# Interface changes in an antibody Fv against a Nippostrongylus brasiliensis CUB domain-containing protein

Target, a CUB domain-containing protein from Nippostrongylus brasiliensis: MQSLAVRVGYGNSMRDDFDLCHYWIKAQPGKKVQVTIRQISYGYGIDGCVFGGVELKPAKNATTPGYRFCNHNDKEKVITSEGELMPVTVFGRASVMQTILMYKAI

Starting Fv, with each chain numbered sequentially: VH: EVKLVESGGGLVKPGGSLKLSCAASGFTLSSYYMSWVRQTADKRLEWVASISNGGYTYYSGSVKGRFTISRDIARNILYLQMSSLRSEDTAMYYCARDEYRLFALDHWGQGTLVTVSS VL: DVVVTQTPLSLPVSLGDQASISCRSSEVMRDPDGNALIEWYLQKPGQSPKLLIYKASNRYPGVPDRFSGSGSGTDFTLKISRVEAEDLGVYYCFDANLESAKFGGGTKLEIK

Structure prediction before any mutation:
Amino acid sequence: MQSLAVRVGYGNSMRDDFDLCHYWIKAQPGKKVQVTIRQISYGYGIDGCVFGGVELKPAKNATTPGYRFCNHNDKEKVITSEGELMPVTVFGRASVMQTILMYKAI
Amino acid sequence: EVKLVESGGGLVKPGGSLKLSCAASGFTLSSYYMSWVRQTADKRLEWVASISNGGYTYYSGSVKGRFTISRDIARNILYLQMSSLRSEDTAMYYCARDEYRLFALDHWGQGTLVTVSS
Amino acid sequence: DVVVTQTPLSLPVSLGDQASISCRSSEVMRDPDGNALIEWYLQKPGQSPKLLIYKASNRYPGVPDRFSGSGSGTDFTLKISRVEAEDLGVYYCFDANLESAKFGGGTKLEIK
Repeated sequence: MQSLAVRVGYGNSMRDDFDLCHYWIKAQPGKKVQVTIRQISYGYGIDGCVFGGVELKPAKNATTPGYRFCNHNDKEKVITSEGELMPVTVFGRASVMQTILMYKAI
Repeated sequence: EVKLVESGGGLVKPGGSLKLSCAASGFTLSSYYMSWVRQTADKRLEWVASISNGGYTYYSGSVKGRFTISRDIARNILYLQMSSLRSEDTAMYYCARDEYRLFALDHWGQGTLVTVSS
Repeated sequence: DVVVTQTPLSLPVSLGDQASISCRSSEVMRDPDGNALIEWYLQKPGQSPKLLIYKASNRYPGVPDRFSGSGSGTDFTLKISRVEAEDLGVYYCFDANLESAKFGGGTKLEIK
């Protein structure tokens, strides 16, 4: 079990462009990635995460939409990849958002 | 120059309440995470509570439900409302700035002493 | 529940000695670049703590280069290459675990 701690966003004003963190979690061949949302800031859980959130893309097909999470009630949700790769994007354009993901190969 | 000045400490009986203040200058609270950290007589340090630049709060298990961290952005003041105080809460209380890119407490005040005693 | 164990509790030295302080944390969080969220603070007598090292190995601006941090996994070390009188005090490691932040018990660096 490993952790990823991310802070994205801006200090005292909203911007039109997102502050982004891209990260690829990769398991050994033949294994999948299981991600648990341990912590996510709330207040961004409106209108499809337009102010910020976390995107997880468990599907093998890159054109398949990912899952977006931006509400503190998404805490403890578990997402498992179809293959050995779980692309993660943490994004924010308002105040700094803190996100903690826990992950392991299964 | 970044400066943090705590106040509001004193002697209080068990079960009592006290509100600590931390006046910040040289930066705005809306741009940083802020934390309260306490130090007991045996010199142990304990994280107490934090508030994000957006106002989200976090508490250690030892104080959750009894303490409330808050702030007045217009006056640039951080607060710690303490209730149901116990003798174990006796400590020097520091406020500290959390530089969010470093995940670290890069500036600390001088502290204010809280004594909980019969 | 994060457990942070710091050793030794007391470290007597002569001026000019090298000093080494160990910190172990049961759970270490990392940023996207792989940096452990482990910090070192110094509290000199009569003062509040001051940040020395962040993200395990980075010196905060103004910290002398005789201080170095290192570590991997759950085990971290602070080294002082040549102890000076101004280095005396209590050193704390800190696991900036964002839900359960914990300080180590401290190491008092003192003159032999």

All structures and outcomes here are computed predictions, not measurements.

## Light R30I

Light Arg30 forms a backbone hydrogen bond with target Ala5. With R30I in place, predicted binding is stronger than for the starting design. Ile30 keeps that bond, adds another to the target's Ser3 backbone as light Val28 loses its own, and rests against target Gln2 and Leu4. Its β-branched side chain probably suits pairing with this strand. The candidate becomes the template for further changes.

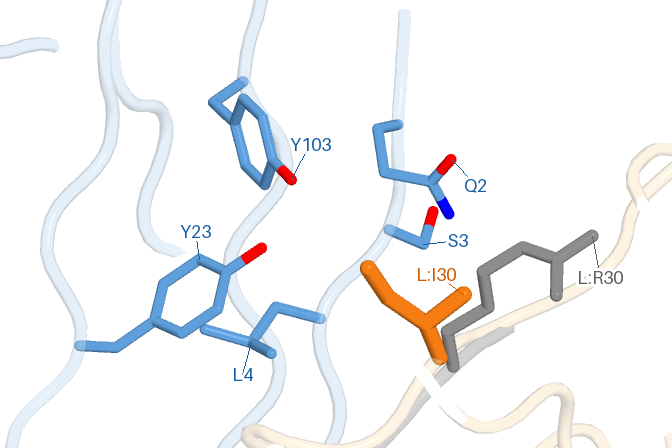
Light R30I, with the old side chain gray, the new one orange and target residues, including Gln2, Ser3 and Leu4, blue. These views use one predicted model apiece and draw its polar contacts as dashes; the text counts only contacts that most of the models share.

## Heavy Y33G/G54R

Heavy Tyr33 lies against target Arg7 and Val96, while heavy Gly54 grazes target Ser95. According to the prediction, Y33G/G54R binds far worse than the template. No reliable binding arrangement emerges. Losing the ring or adding a bulky cation could each be responsible.

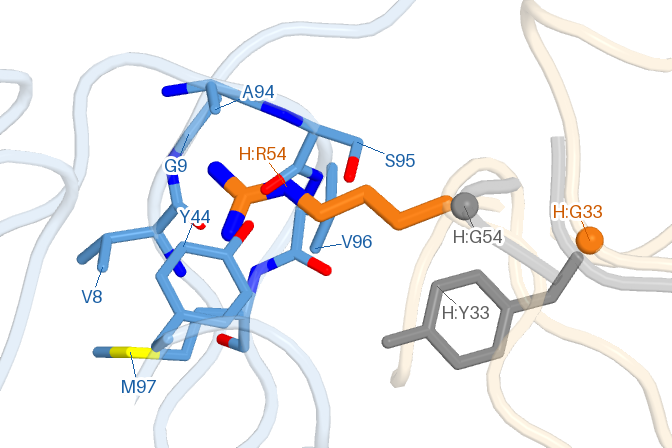
Heavy Y33G/G54R, laid onto the template's pose, near target Ser95 and Val96.

## Light I30P

Light Ile30 pairs with the target backbone at Ser3 and Ala5. In silico, the affinity of I30P declines sharply relative to the template. The complex is too uncertain to interpret, but proline lacks an amide hydrogen and probably interrupts the pairing.

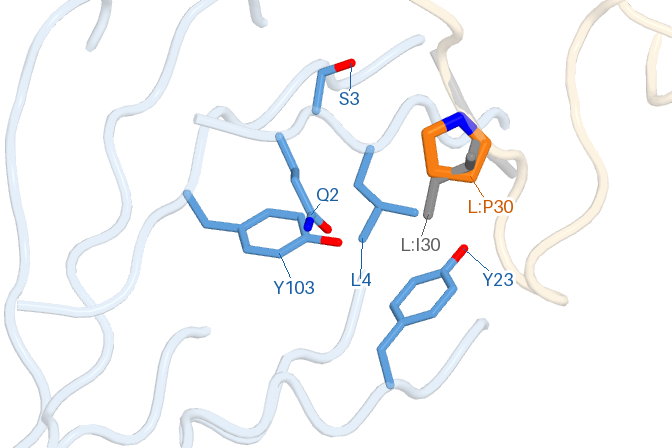
Light I30P beside target Gln2, Ser3 and Leu4.

## Heavy T28Y/Y33R

Heavy Thr28 has no consistent target contact, whereas heavy Tyr33 meets target Arg7 and Val96. With T28Y/Y33R in place, modelled binding is weaker than for the template. Tyr28 only brushes target Asn12, and Arg33 sits close to target Arg7. Charge repulsion is a plausible cause, although the changes are not separated.

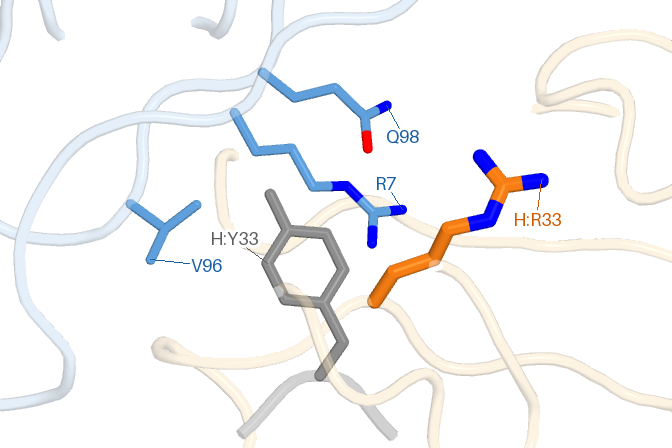
Heavy Y33R with target Arg7, Val96 and Gln98.

## Light I30M

The side chain of light Ile30 contacts target Gln2 and Leu4. The I30M candidate is predicted to bind worse than the template. Met30 retains the backbone bonds but loses this packing, suggesting that shape matters as well as hydrophobicity.

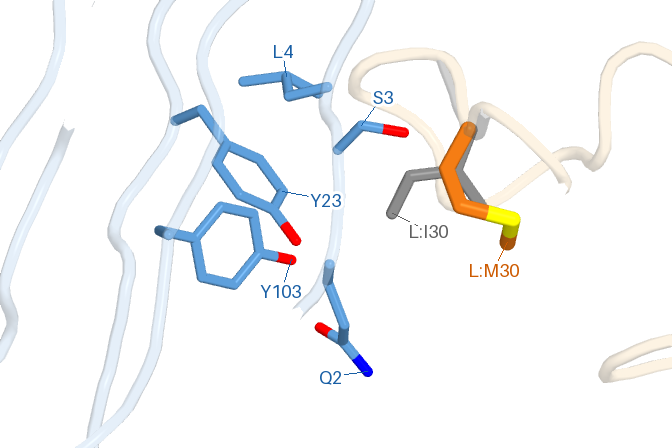
Light I30M near target Gln2 and Leu4.

## Heavy F103K and light I30L

Heavy Phe103 covers target Ala5 and Arg7, and light Ile30 runs along target Gln2 to Ala5. Computed affinity for F103K/I30L falls far below the template's. The Fv cannot be placed reliably. Lysine may repel target Arg7, and leucine may fit the strand less well.

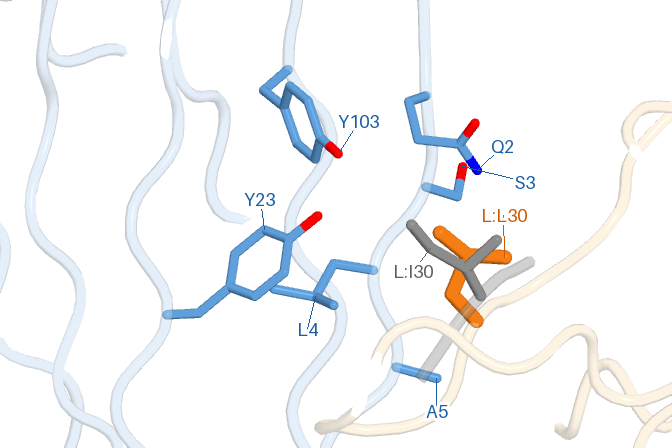
Light I30L, laid onto the template's pose, along target Gln2 to Ala5.

## Heavy Y56F

Heavy Tyr56 leans on target Tyr42 and hydrogen-bonds to its backbone. With Y56F in place, expected binding is about the same as for the template, which is retained. Phe56 keeps the packing without the bond, so the hydroxyl appears dispensable.

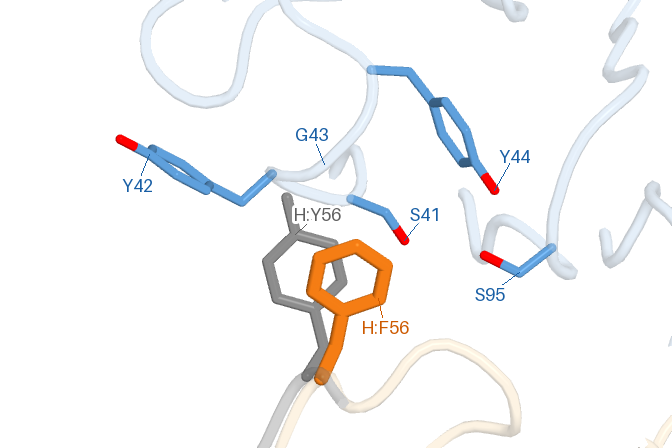
Heavy Y56F beside target Ser41 and Tyr42.

## Heavy E99M and light D31Q

Heavy Glu99 makes no lasting target contact, and light Asp31 only skims target Leu4 and Ala5. According to the prediction, E99M/D31Q binds far worse than the template. No dependable complex results, and the sparse original contacts do not explain the loss.

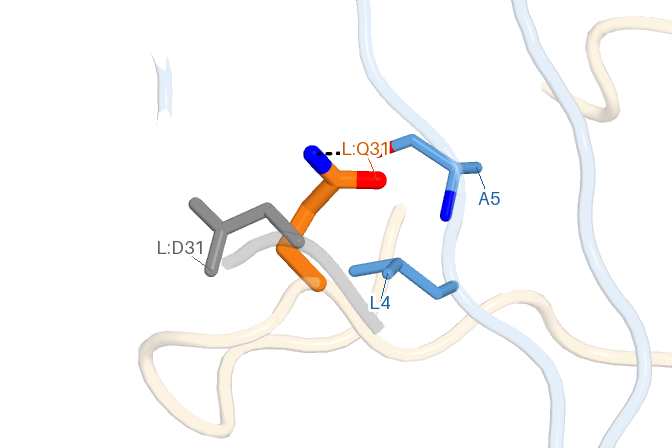
Light D31Q with target Leu4 and Ala5.

## Heavy Y56Q/D98E

Heavy Tyr56 engages target Tyr42, and heavy Asp98 forms a salt bridge with target Arg7. In silico, Y56Q/D98E improves affinity and becomes the template. Gln56 preserves both interactions with target Tyr42 and also reaches target Ser41, while Glu98 maintains the bridge. Heavy Tyr100 and Phe103 lose some packing. The gain may reflect the added contact or the longer acid's reach.

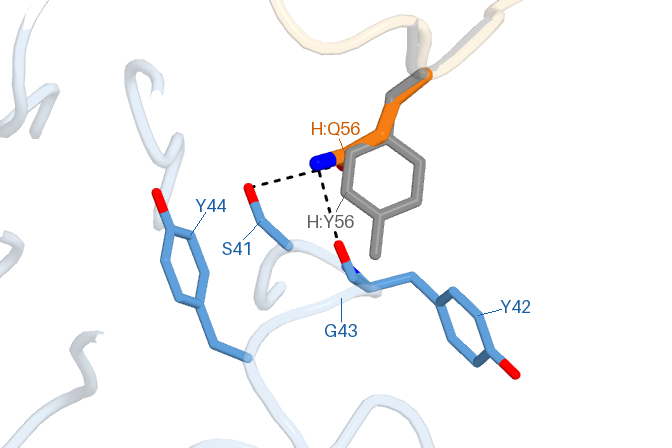
Heavy Y56Q alongside target Ser41 to Tyr44.

## Heavy N53Q and light I30W

Heavy Asn53 bonds to the target backbone at Tyr10 and Gly11 and touches target Val96; light Ile30 adjoins target Gln2 and Leu4. With N53Q/I30W in place, predicted binding is far weaker than for the template. The binding geometry is unresolved, but either larger side chain could disturb a close fit.

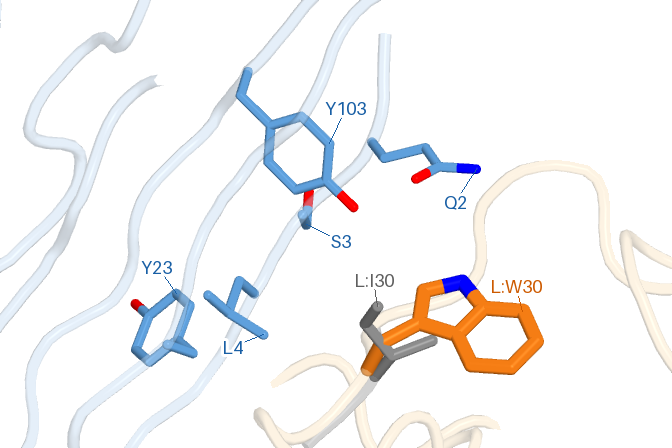
Light I30W near target Gln2, Leu4 and Tyr23.

## Heavy E98P and light I30M

Heavy Glu98 pairs with target Arg7, and light Ile30 lies further along the same strand. The E98P/I30M candidate is modelled to bind far worse than the template. Its placement is uncertain. Since I30M alone costs less on the earlier template, proline probably adds harm by removing the salt bridge or distorting the loop.

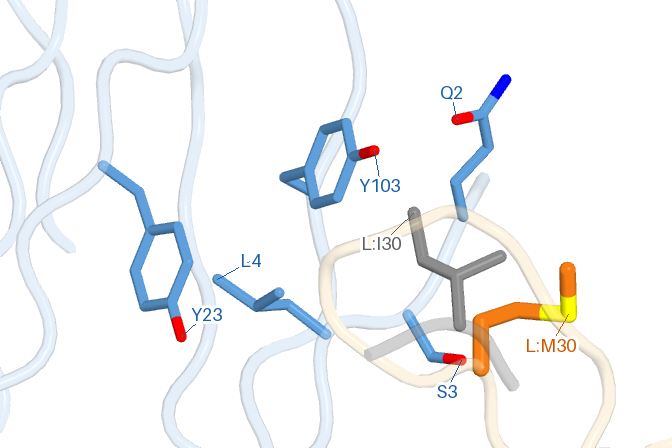
Light I30M with target Gln2, Ser3 and Leu4.

## Light D31G

Light Asp31 makes only glancing contact with target Leu4 and Ala5. In silico, the affinity of D31G declines relative to the template. Gly31 also contacts little, but light Met29 loses its packing against target Ala5, as does light Pro32 against target Leu4 and Val6. Aspartate may therefore support a loop shape that flexible glycine relaxes.

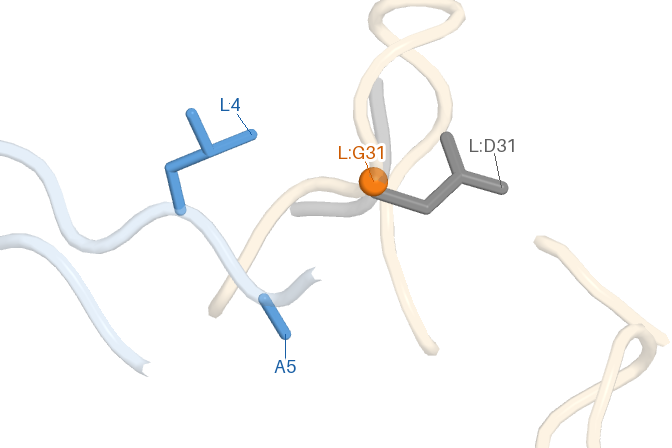
Light D31G beside target Leu4 and Ala5.

## Light P32R/L98Q

Light Pro32 nestles against target Leu4, Val6 and Cys21, and light Leu98 against target Ala5, Gln98 and Ile100. With P32R/L98Q in place, computed binding is weaker than for the template. Arg32 retains only target Cys21, and the new glutamine makes faint contacts. Polar side chains seem poorly suited to these largely nonpolar patches, though each change's share is unknown.

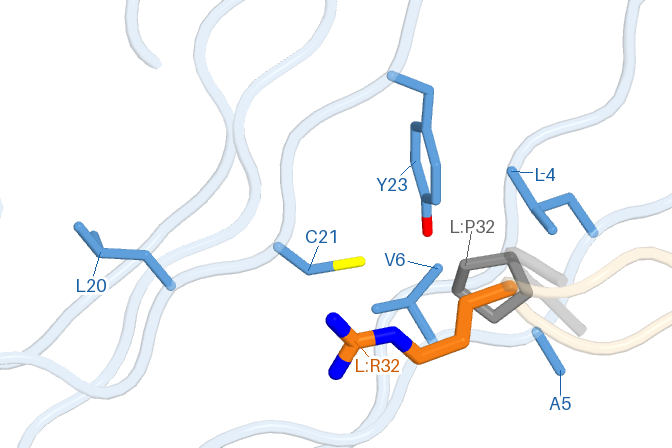
Light P32R near target Leu4, Val6 and Cys21.

## Heavy N53Y/G54T

Heavy Asn53 contacts target Tyr10, Gly11 and Val96, while heavy Gly54 just reaches target Ser95. According to the prediction, N53Y/G54T binds about as well as the template, and it is not carried forward. Tyr53 exchanges the bonds to the target loop for one to target Arg7, and Thr54 bonds to the target's Tyr42 backbone. Gains and losses, here and elsewhere, apparently balance.

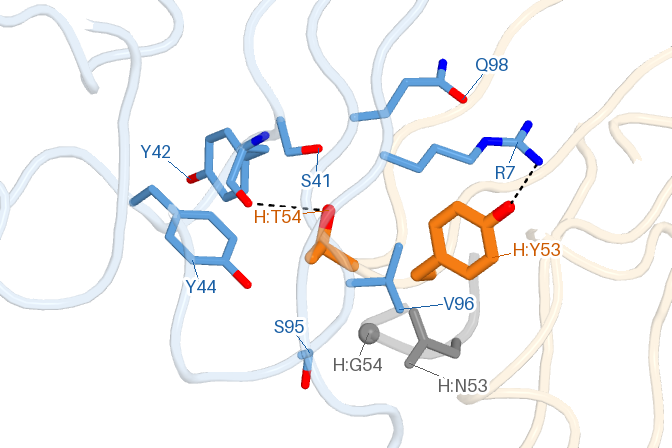
Heavy N53Y/G54T with target Arg7, Tyr42 and Val96.

## Heavy Y33F/S52L

Heavy Tyr33 rests on target Arg7 and Val96, while heavy Ser52 has no regular target partner. In silico, Y33F/S52L improves affinity over the template, and both changes are kept. Phe33 holds the same contacts, and Leu52 lightly brushes target Ser41 and Gln98. Heavy Ser31, Tyr58 and Phe103 gain contacts with target Gly11, Gln39 and Ala5, respectively, while heavy Asn53 and Gln56 lose hydrogen bonds. The interface may settle more favorably, but neither change can be credited alone.

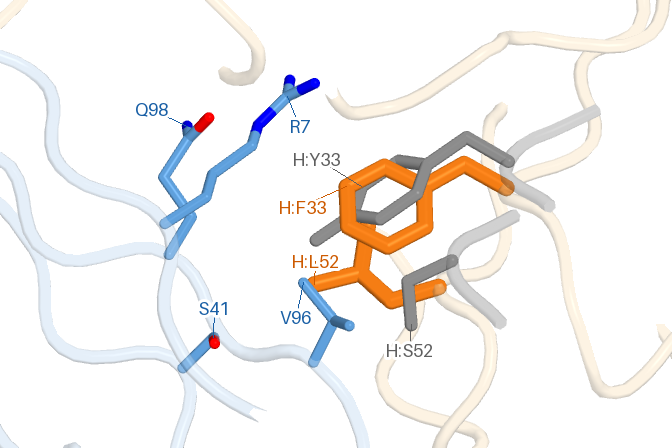
Heavy Y33F/S52L among target Arg7, Ser41, Val96 and Gln98.

## Light R30I with heavy Y33F/S52L/Y56Q/D98E

The best design combines these changes and is predicted to bind far better than the starting Fv.

Final sequence: VH: EVKLVESGGGLVKPGGSLKLSCAASGFTLSSYFMSWVRQTADKRLEWVASILNGGQTYYSGSVKGRFTISRDIARNILYLQMSSLRSEDTAMYYCAREEYRLFALDHWGQGTLVTVSS VL: DVVVTQTPLSLPVSLGDQASISCRSSEVMIDPDGNALIEWYLQKPGQSPKLLIYKASNRYPGVPDRFSGSGSGTDFTLKISRVEAEDLGVYYCFDANLESAKFGGGTKLEIK

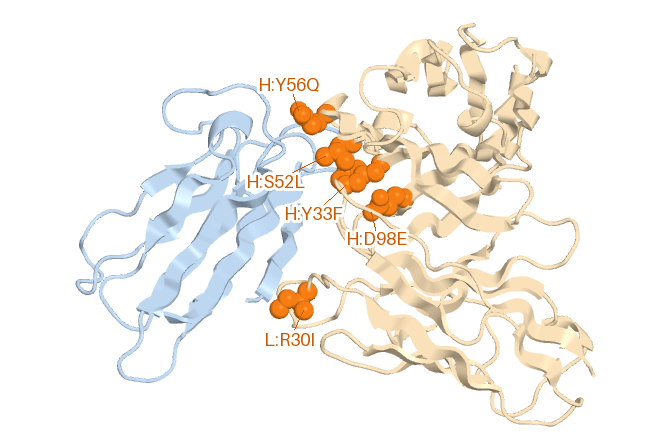
The final complex, with the target pale blue, the Fv pale orange and the changed side chains as orange spheres.

## What the target wants from a binder

The predictions favor a binder that follows the target strand from Gln2 to Arg7. On the light chain, isoleucine is the best residue tried at position 30, combining backbone pairing with side-chain packing. Light Met29, Pro32 and Leu98 supply nonpolar contacts, and light Asp31 is worth retaining although it touches little.

Around target Arg7 and Val96, the favored designs carry an acid at heavy position 98 and aromatic rings at heavy 33, 100 and 103. Heavy 56 accepts aromatic residues or, alongside D98E, glutamine, and heavy 53 and 54 tolerate tyrosine and threonine together.

The predictions disfavor proline or methionine at light 30 and glycine at light 31. Less certainly, because the evidence comes from paired changes, they also disfavor placing positive charge near target Arg7, removing its salt bridge, and putting polar residues at light 32 and 98.